# Mutations in a nanobody designed against CutA

The target is the divalent-cation tolerance protein CutA from an unclassified Nitrospira.

Target sequence: MDVDQGVRVVLVTASSQEEALLIGRCVVQKKLAACVTVVPNVTSIFQWEGTVCEEREWLLVMKSHADVYDALESEVQALHSYEVPEIIALSVMTGLSEYLAWVKAGTHGPD

Starting nanobody, numbered sequentially rather than by an antibody scheme: EVQLVESGGRLVRTGGSLRLSCAASGRTSRIKIMGWFRQAPGKEREVVAAIGWNSGSTWHADFVKGRFTISRDNAKNTVYLQMNSLKPEDTAVYYCAAFVLGDQYRGGKTYWGQGTQVTVSS

Nothing here rests on measurement; every structure and every outcome is a computed prediction.

## Y105P

The Y105P change seems to help predicted binding greatly. The starting nanobody cannot be placed reliably on CutA, whereas the mutant rests Pro105, in CDR3, against target Phe46 and Trp48. Proline may favor a loop shape that suits this aromatic patch, though there are no earlier contacts to compare. This mutant becomes the current lead.

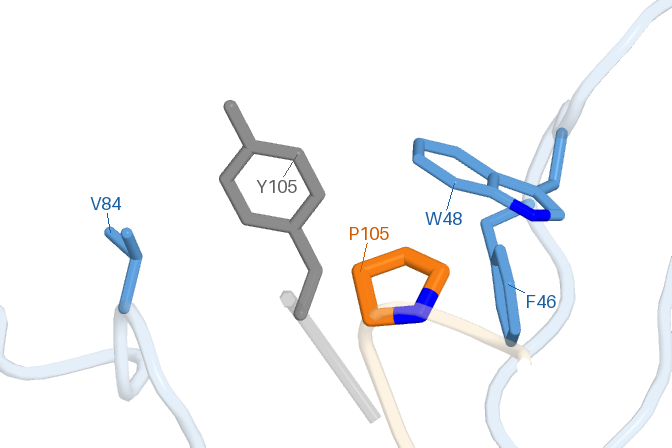
Y105P beside target Phe46, Trp48 and Val84, with the old side chain gray, the new one orange and target residues blue. Each close-up shows one of several predicted models, with close polar atoms joined by dashes; a bond that most other predictions lack is treated as absent in the text.

## G52V and G107S

After G52V and G107S, the binder is predicted to hold the target more tightly than the current lead does. In CDR2, Val52 brushes target Leu79 as well as Ala78. In CDR3, Ser107 grazes target Ser81 and Tyr82 without glycine's backbone hydrogen bond to the latter. Binder Lys32 exchanges a salt bridge with target Glu83 for hydrogen bonds to the target backbone at His80 and Tyr82. Either mutation could be responsible, and both are carried forward.

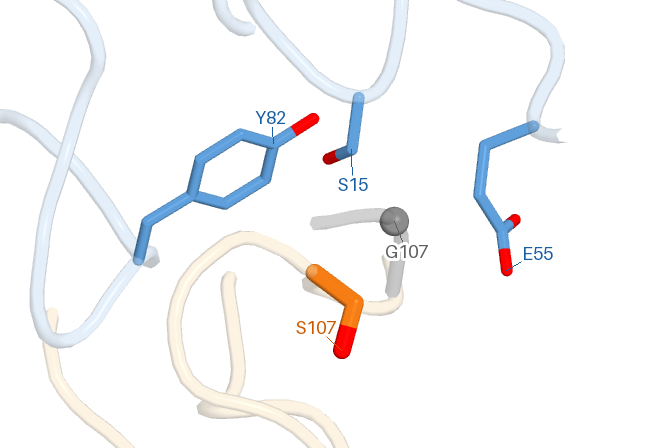
G107S with target Ser15, Glu55 and Tyr82.

## P105F and S107G

The P105F and S107G mutant is expected to bind far more loosely than the current lead. Phe105 still lies against target Trp48 and Val84 but lacks proline's main-chain hydrogen bonds to Glu83 and Val84, a plausible cost. Gly107, like serine, only skims the surface. Neither mutation is kept.

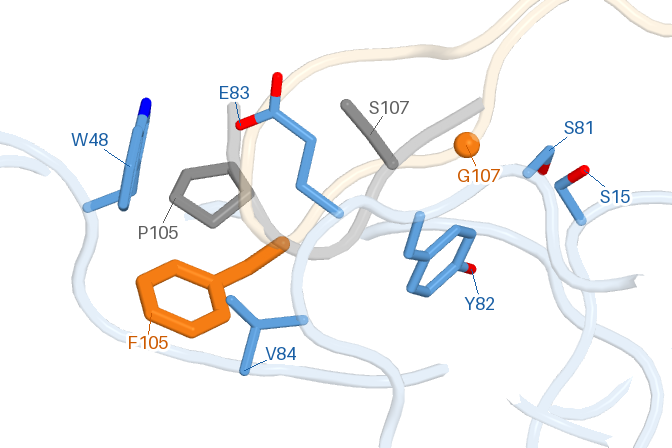
P105F and S107G with target Trp48, Tyr82, Glu83 and Val84.

## L101S and T110D

Under L101S and T110D, both in CDR3, predicted binding is better. Leu101 leans on target Tyr82 and Glu83, whereas Ser101 hydrogen-bonds to Glu83, and a hydroxyl probably suits that carboxylate better. Asp110 retains threonine's hydrogen bond to target Ser16, although it sits near the like charges of Glu18 and Glu19. The pair enters the current lead, with the individual contributions unresolved.

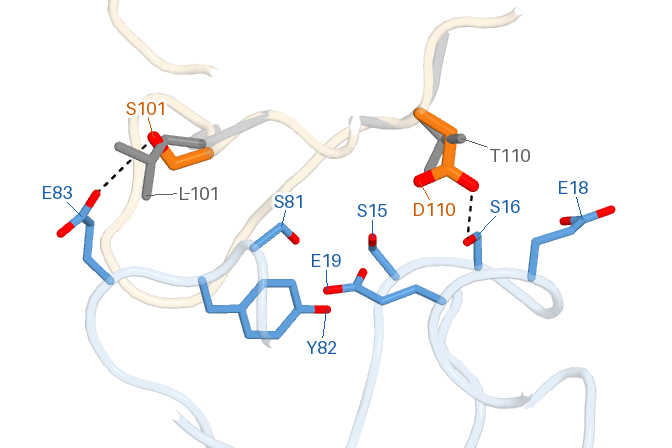
L101S and T110D with target Ser16, Glu18, Glu19 and Glu83.

## D110N

The D110N change seems to hurt predicted binding. Asn110 preserves the hydrogen bond to target Ser16 and removes the apparent repulsion from Glu18 and Glu19, so the local contacts do not explain the result. Farther away, binder Arg106 leaves target Phe46. Asp110 stays.

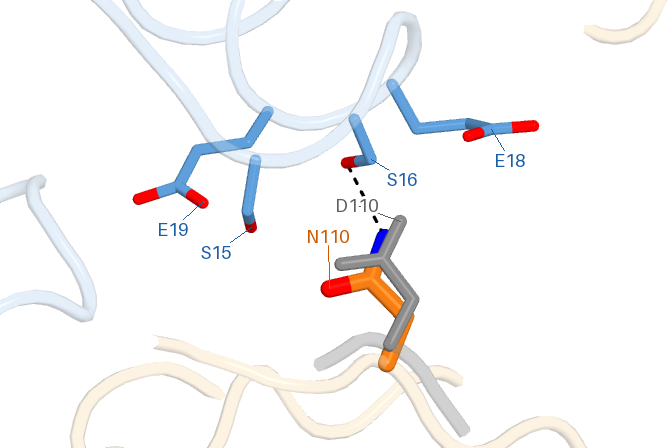
D110N with target Ser15, Ser16, Glu18 and Glu19.

## V52L and G108S

After V52L and G108S, the modelled hold on the target is far looser, and the current lead stands. Leu52 meets target Ala78 as valine does. In CDR3, Ser108 forms hydrogen bonds to target Ser15 and Ser81, which glycine merely brushes. However, binder Lys32 loses its bond to target Tyr82, and binder Ile33 leaves target His80, suggesting that added bulk displaces neighboring contacts.

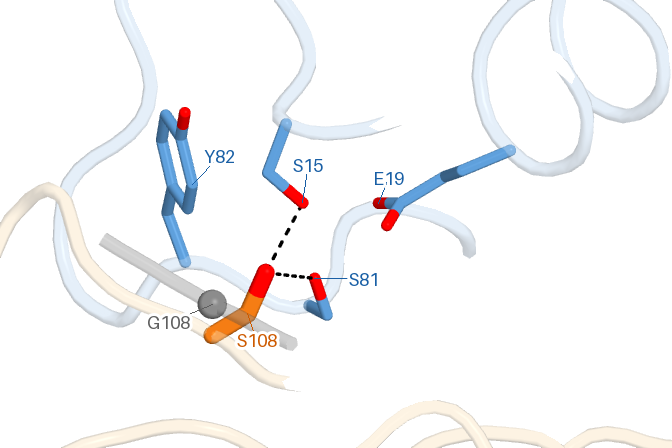
G108S with target Ser15, Glu19, Ser81 and Tyr82.

## I33L and F99E

The I33L and F99E mutant is predicted to be a far weaker binder and is set aside. In CDR1, Leu33 keeps target Leu79 but trades His80 for Leu22. In CDR3, Phe99 lies across target Glu18 and Glu19, and its replacement puts a carboxylate beside Glu19, where repulsion may contribute. Binder Pro105 also loses its main-chain bonds.

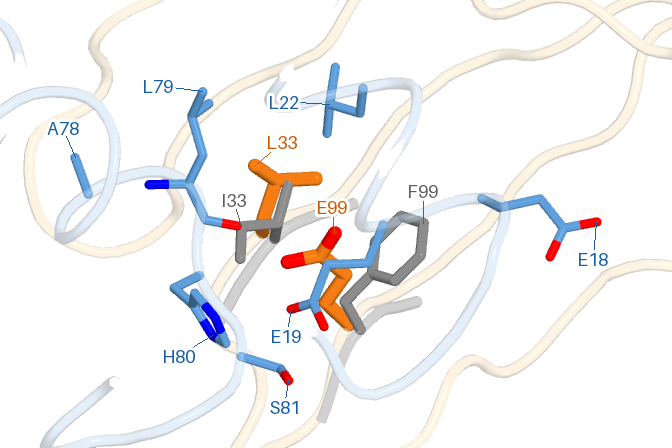
I33L and F99E with target Glu18, Glu19, Leu22, Leu79 and His80.

## S107G and G108S

Under S107G and G108S, computed binding is worse, so neither is adopted. Position 107 remains peripheral. Ser108 again bonds to target Ser15 and Ser81, while binder Pro105 loses its backbone pairing with target Glu83 and Val84. The new bonds apparently fail to repay that loss.

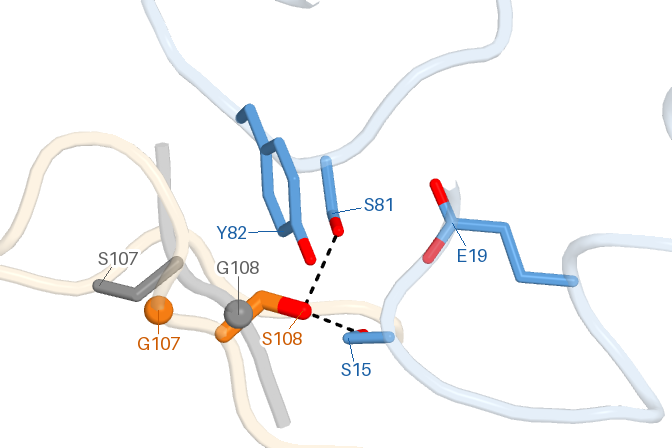
S107G and G108S with target Ser15, Ser81 and Tyr82.

## F99K and D110T

The F99K and D110T changes seem to hurt predicted binding badly. Lys99 gains a salt bridge to target Glu19 and a hydrogen bond to Ser16, but gives up phenylalanine's contact with Glu18. Thr110 bonds to target Glu18 instead of Ser16. Charge matching may not offset lost packing and the loss of binder Pro105's bond to target Glu83. The current lead is unchanged.

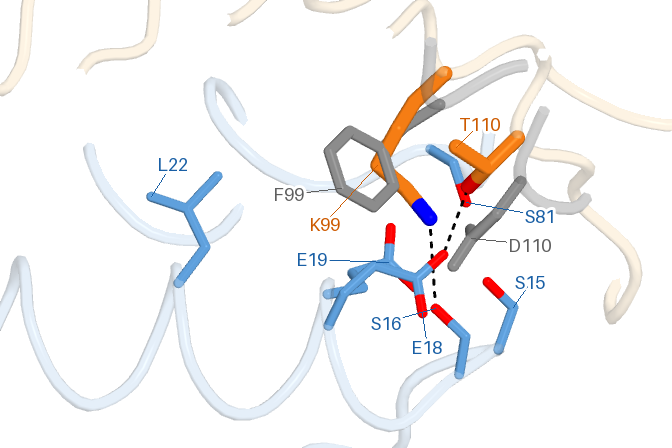
F99K and D110T with target Ser16, Glu18 and Glu19.

## K32L

After K32L, in CDR1, the binder is expected to grip far more loosely than the current lead. Leu32 still touches target Ser81, but a hydrocarbon cannot replace lysine's hydrogen bonds to the backbone of His80 and Tyr82. Binder Pro105 loses its pairing too, suggesting that lysine helps seat CDR3. Lys32 is retained.

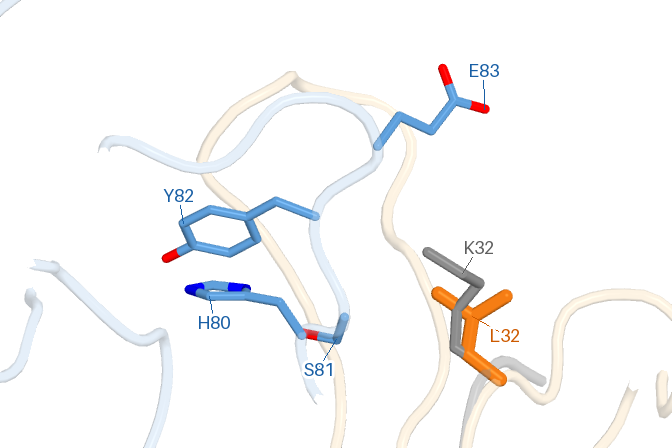
K32L with target His80, Ser81, Tyr82 and Glu83.

## Q104M and P105K

The Q104M and P105K mutant is predicted to bind on a par with the current lead. In CDR3, Met104 keeps glutamine's contacts with target Phe46 and Trp48 and adds Glu55. Lys105 preserves the main-chain bonds to target Glu83 and Val84, so that pairing may matter more than the proline ring itself. Neither mutation is carried forward.

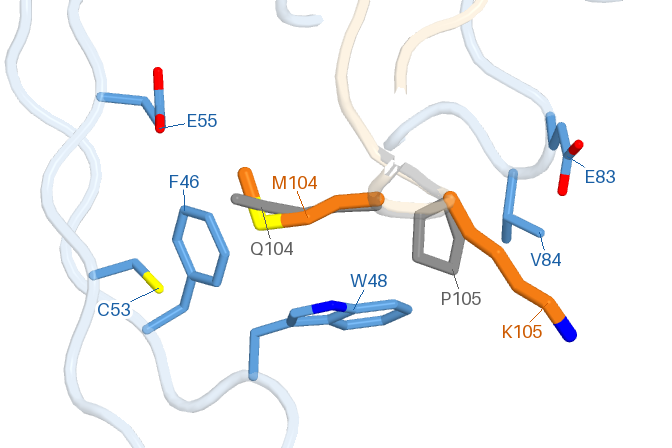
Q104M and P105K with target Phe46, Trp48, Glu55, Glu83 and Val84.

## S101A and S107G

Under S101A and S107G, modelled binding is essentially unaffected. Ala101 rests on target Glu83 without serine's hydrogen bond, and Gly107 still skims target Ser81 and Tyr82. Neither lost hydroxyl appears essential, unless the two effects cancel. The current lead stays.

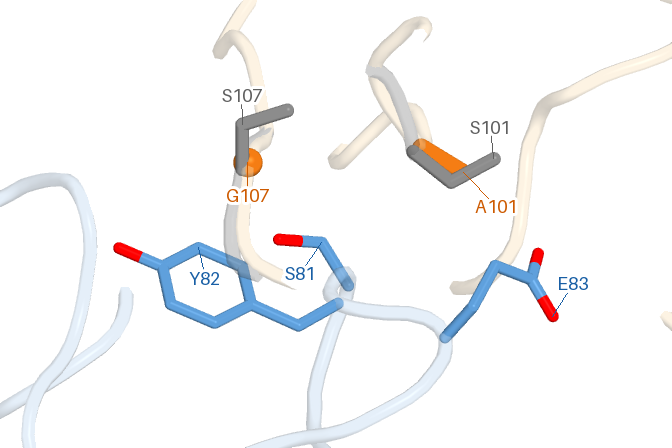
S101A and S107G with target Ser81, Tyr82 and Glu83.

## F99T and Q104M

The F99T and Q104M changes seem to weaken predicted binding sharply, and both are dropped. Thr99 touches target Ser81 instead of Glu18 and Glu19, while Met104 keeps target Trp48 but loses Phe46. Because Met104 is tolerated alongside Lys105, losing the ring at 99 is the likelier cause, though it is not tested alone.

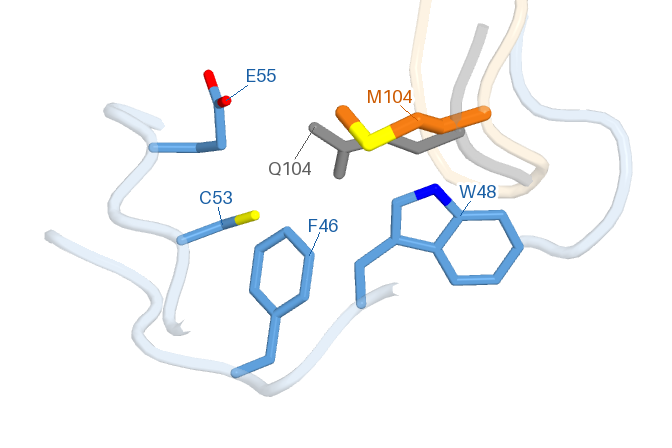
Q104M with target Phe46, Trp48, Cys53 and Glu55.

## S101K and S107I

After S101K and S107I, the binder is predicted to hold on more loosely than the current lead does. Lys101 replaces a hydrogen bond to target Glu83 with a salt bridge, and Ile107 reaches target Phe46 and Glu55. Binder Arg106, however, leaves target Tyr82, perhaps because the larger side chains shift the loop. Both serines remain.

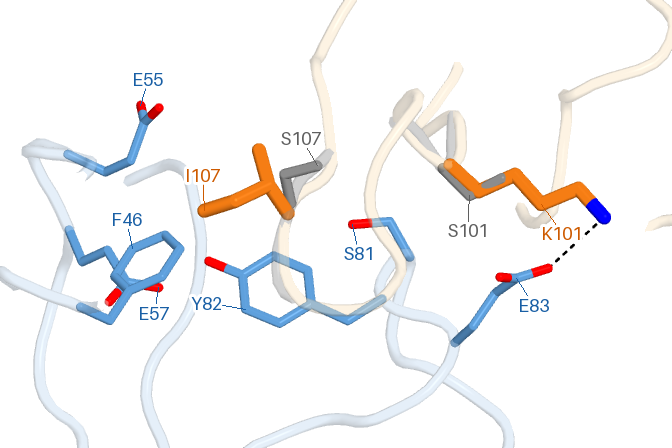
S101K and S107I with target Phe46, Glu55, Tyr82 and Glu83.

## K32N and I33E

The K32N and I33E mutant is computed to bind far more weakly and is not kept. The shorter Asn32 bonds to the target backbone at His80 but no longer at Tyr82. Glu33 replaces a hydrophobic side chain with an acid beside target Leu79 and near Glu19, probably a poor match for both. Binder Pro105 again loses its pairing.

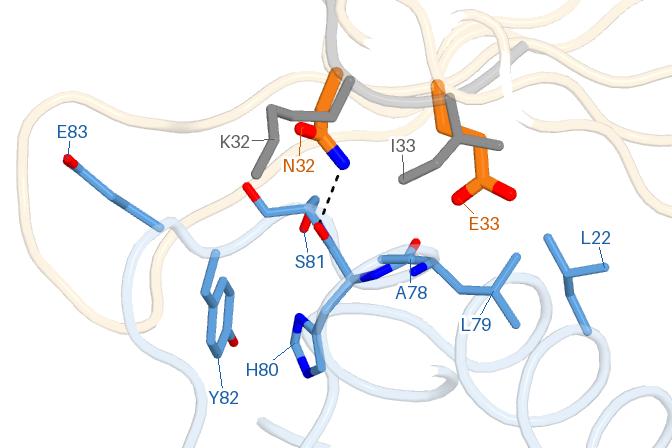
K32N and I33E with target Leu79, His80, Ser81 and Tyr82.

## G108T

Under G108T, predicted binding is far worse. Thr108 adds hydrogen bonds to target Ser15 and Ser81, but binder Ile33, Val47 and Asp62 lose contacts with target His80, Leu22 and Gln29, respectively. This single mutation suggests that a side chain here disturbs how the nanobody sits. Gly108 stays.

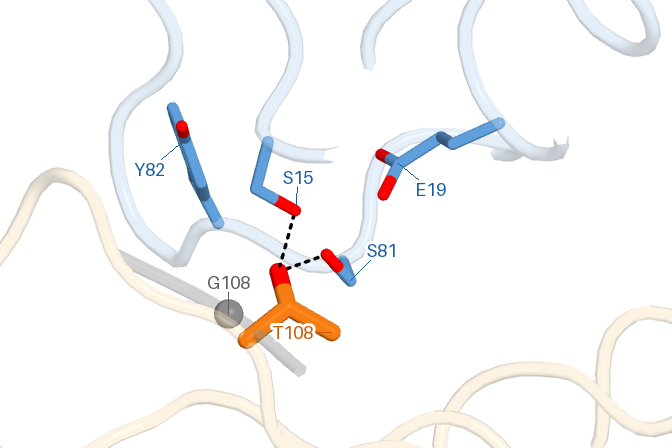
G108T with target Ser15, Glu19, Ser81 and Tyr82.

## S107H and G108R

The S107H and G108R changes seem to cost much predicted affinity. His107 makes only glancing contact, while Arg108 gains hydrogen bonds to target Ser15 and Ser16 and a salt bridge to Glu19. Binder Ile33, Asp62 and Pro105 all lose contacts, consistent with crowding where glycine fits. The current lead is retained.

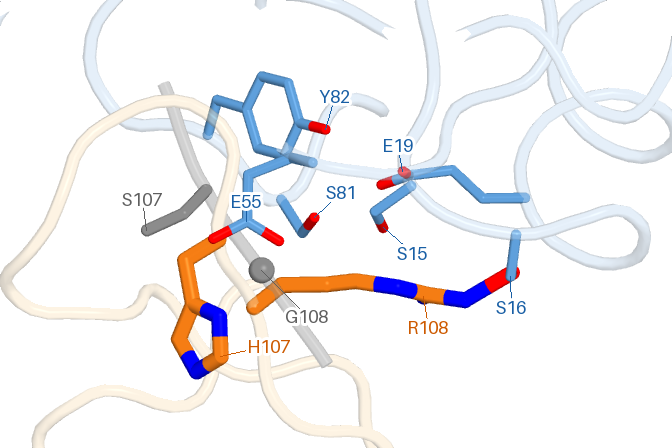
S107H and G108R with target Ser15, Ser16, Glu19, Glu55 and Tyr82.

## K32Y and Q104Y

After K32Y and Q104Y, the expected hold is far looser than the current lead's. Tyr32 lies against target His80 and Ser81 without lysine's hydrogen bonds. Tyr104 leaves target Phe46, gaining contact with Cys53 and a hydrogen bond to Glu55. By analogy with K32L, losing lysine could suffice to explain this. Neither mutation is adopted.

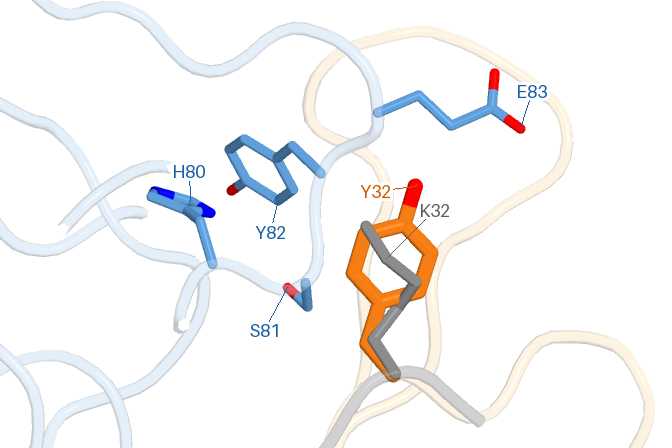
K32Y with target His80, Ser81, Tyr82 and Glu83.

## V52W and P105L

The V52W and P105L mutant is predicted to bind far less tightly and is set aside. The bulky Trp52 meets target Leu79 instead of Ala78. Leu105, like phenylalanine earlier, touches target Trp48 and Val84 without the main-chain bonds. Either the bulk or the lost pairing could be responsible.

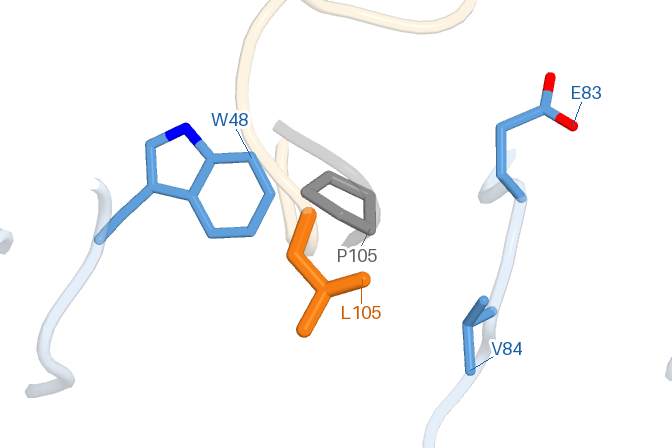
P105L with target Trp48, Glu83 and Val84.

## What CutA wants from a binder

The best design overall carries G52V, L101S, Y105P, G107S and T110D. Its interface is modelled with confidence, and its predicted binding is far better than that of the start.

Final sequence: EVQLVESGGRLVRTGGSLRLSCAASGRTSRIKIMGWFRQAPGKEREVVAAIVWNSGSTWHADFVKGRFTISRDNAKNTVYLQMNSLKPEDTAVYYCAAFVSGDQPRSGKDYWGQGTQVTVSS

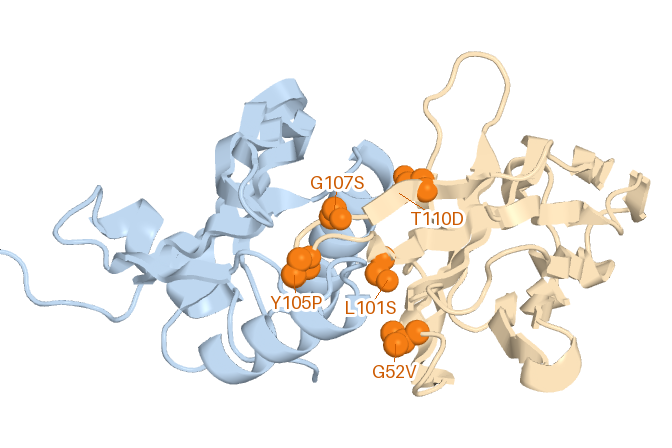
The whole final complex, with the target pale blue, the binder pale orange and side chains that differ from the start as orange spheres.

The predictions favor a binder that engages the backbone of the target loop from His80 to Val84. Binder Lys32 does so through its long, hydrogen-bonding side chain, and Pro105 through its own main chain, a role that lysine also fills alongside Met104.

They also favor glycine at binder position 108, phenylalanine at 99, hydrophobic isoleucine at 33, modestly sized valine at 52, small residues at 101 and 107, and aspartate over asparagine at 110, although several of these preferences rest on paired mutations. Among unmutated binder residues, Arg106 forms salt bridges to target Glu57 and Glu86, Arg45 pairs with target Glu18, and Val47, Ala50 and Trp59 cover target Leu22.

The predictions argue against replacing binder Lys32 or Phe99, enlarging Gly108, or putting an aromatic residue or leucine at 105. Extra hydrogen bonds and salt bridges bring no predicted gain in the mutants that lose the backbone pairing at 105.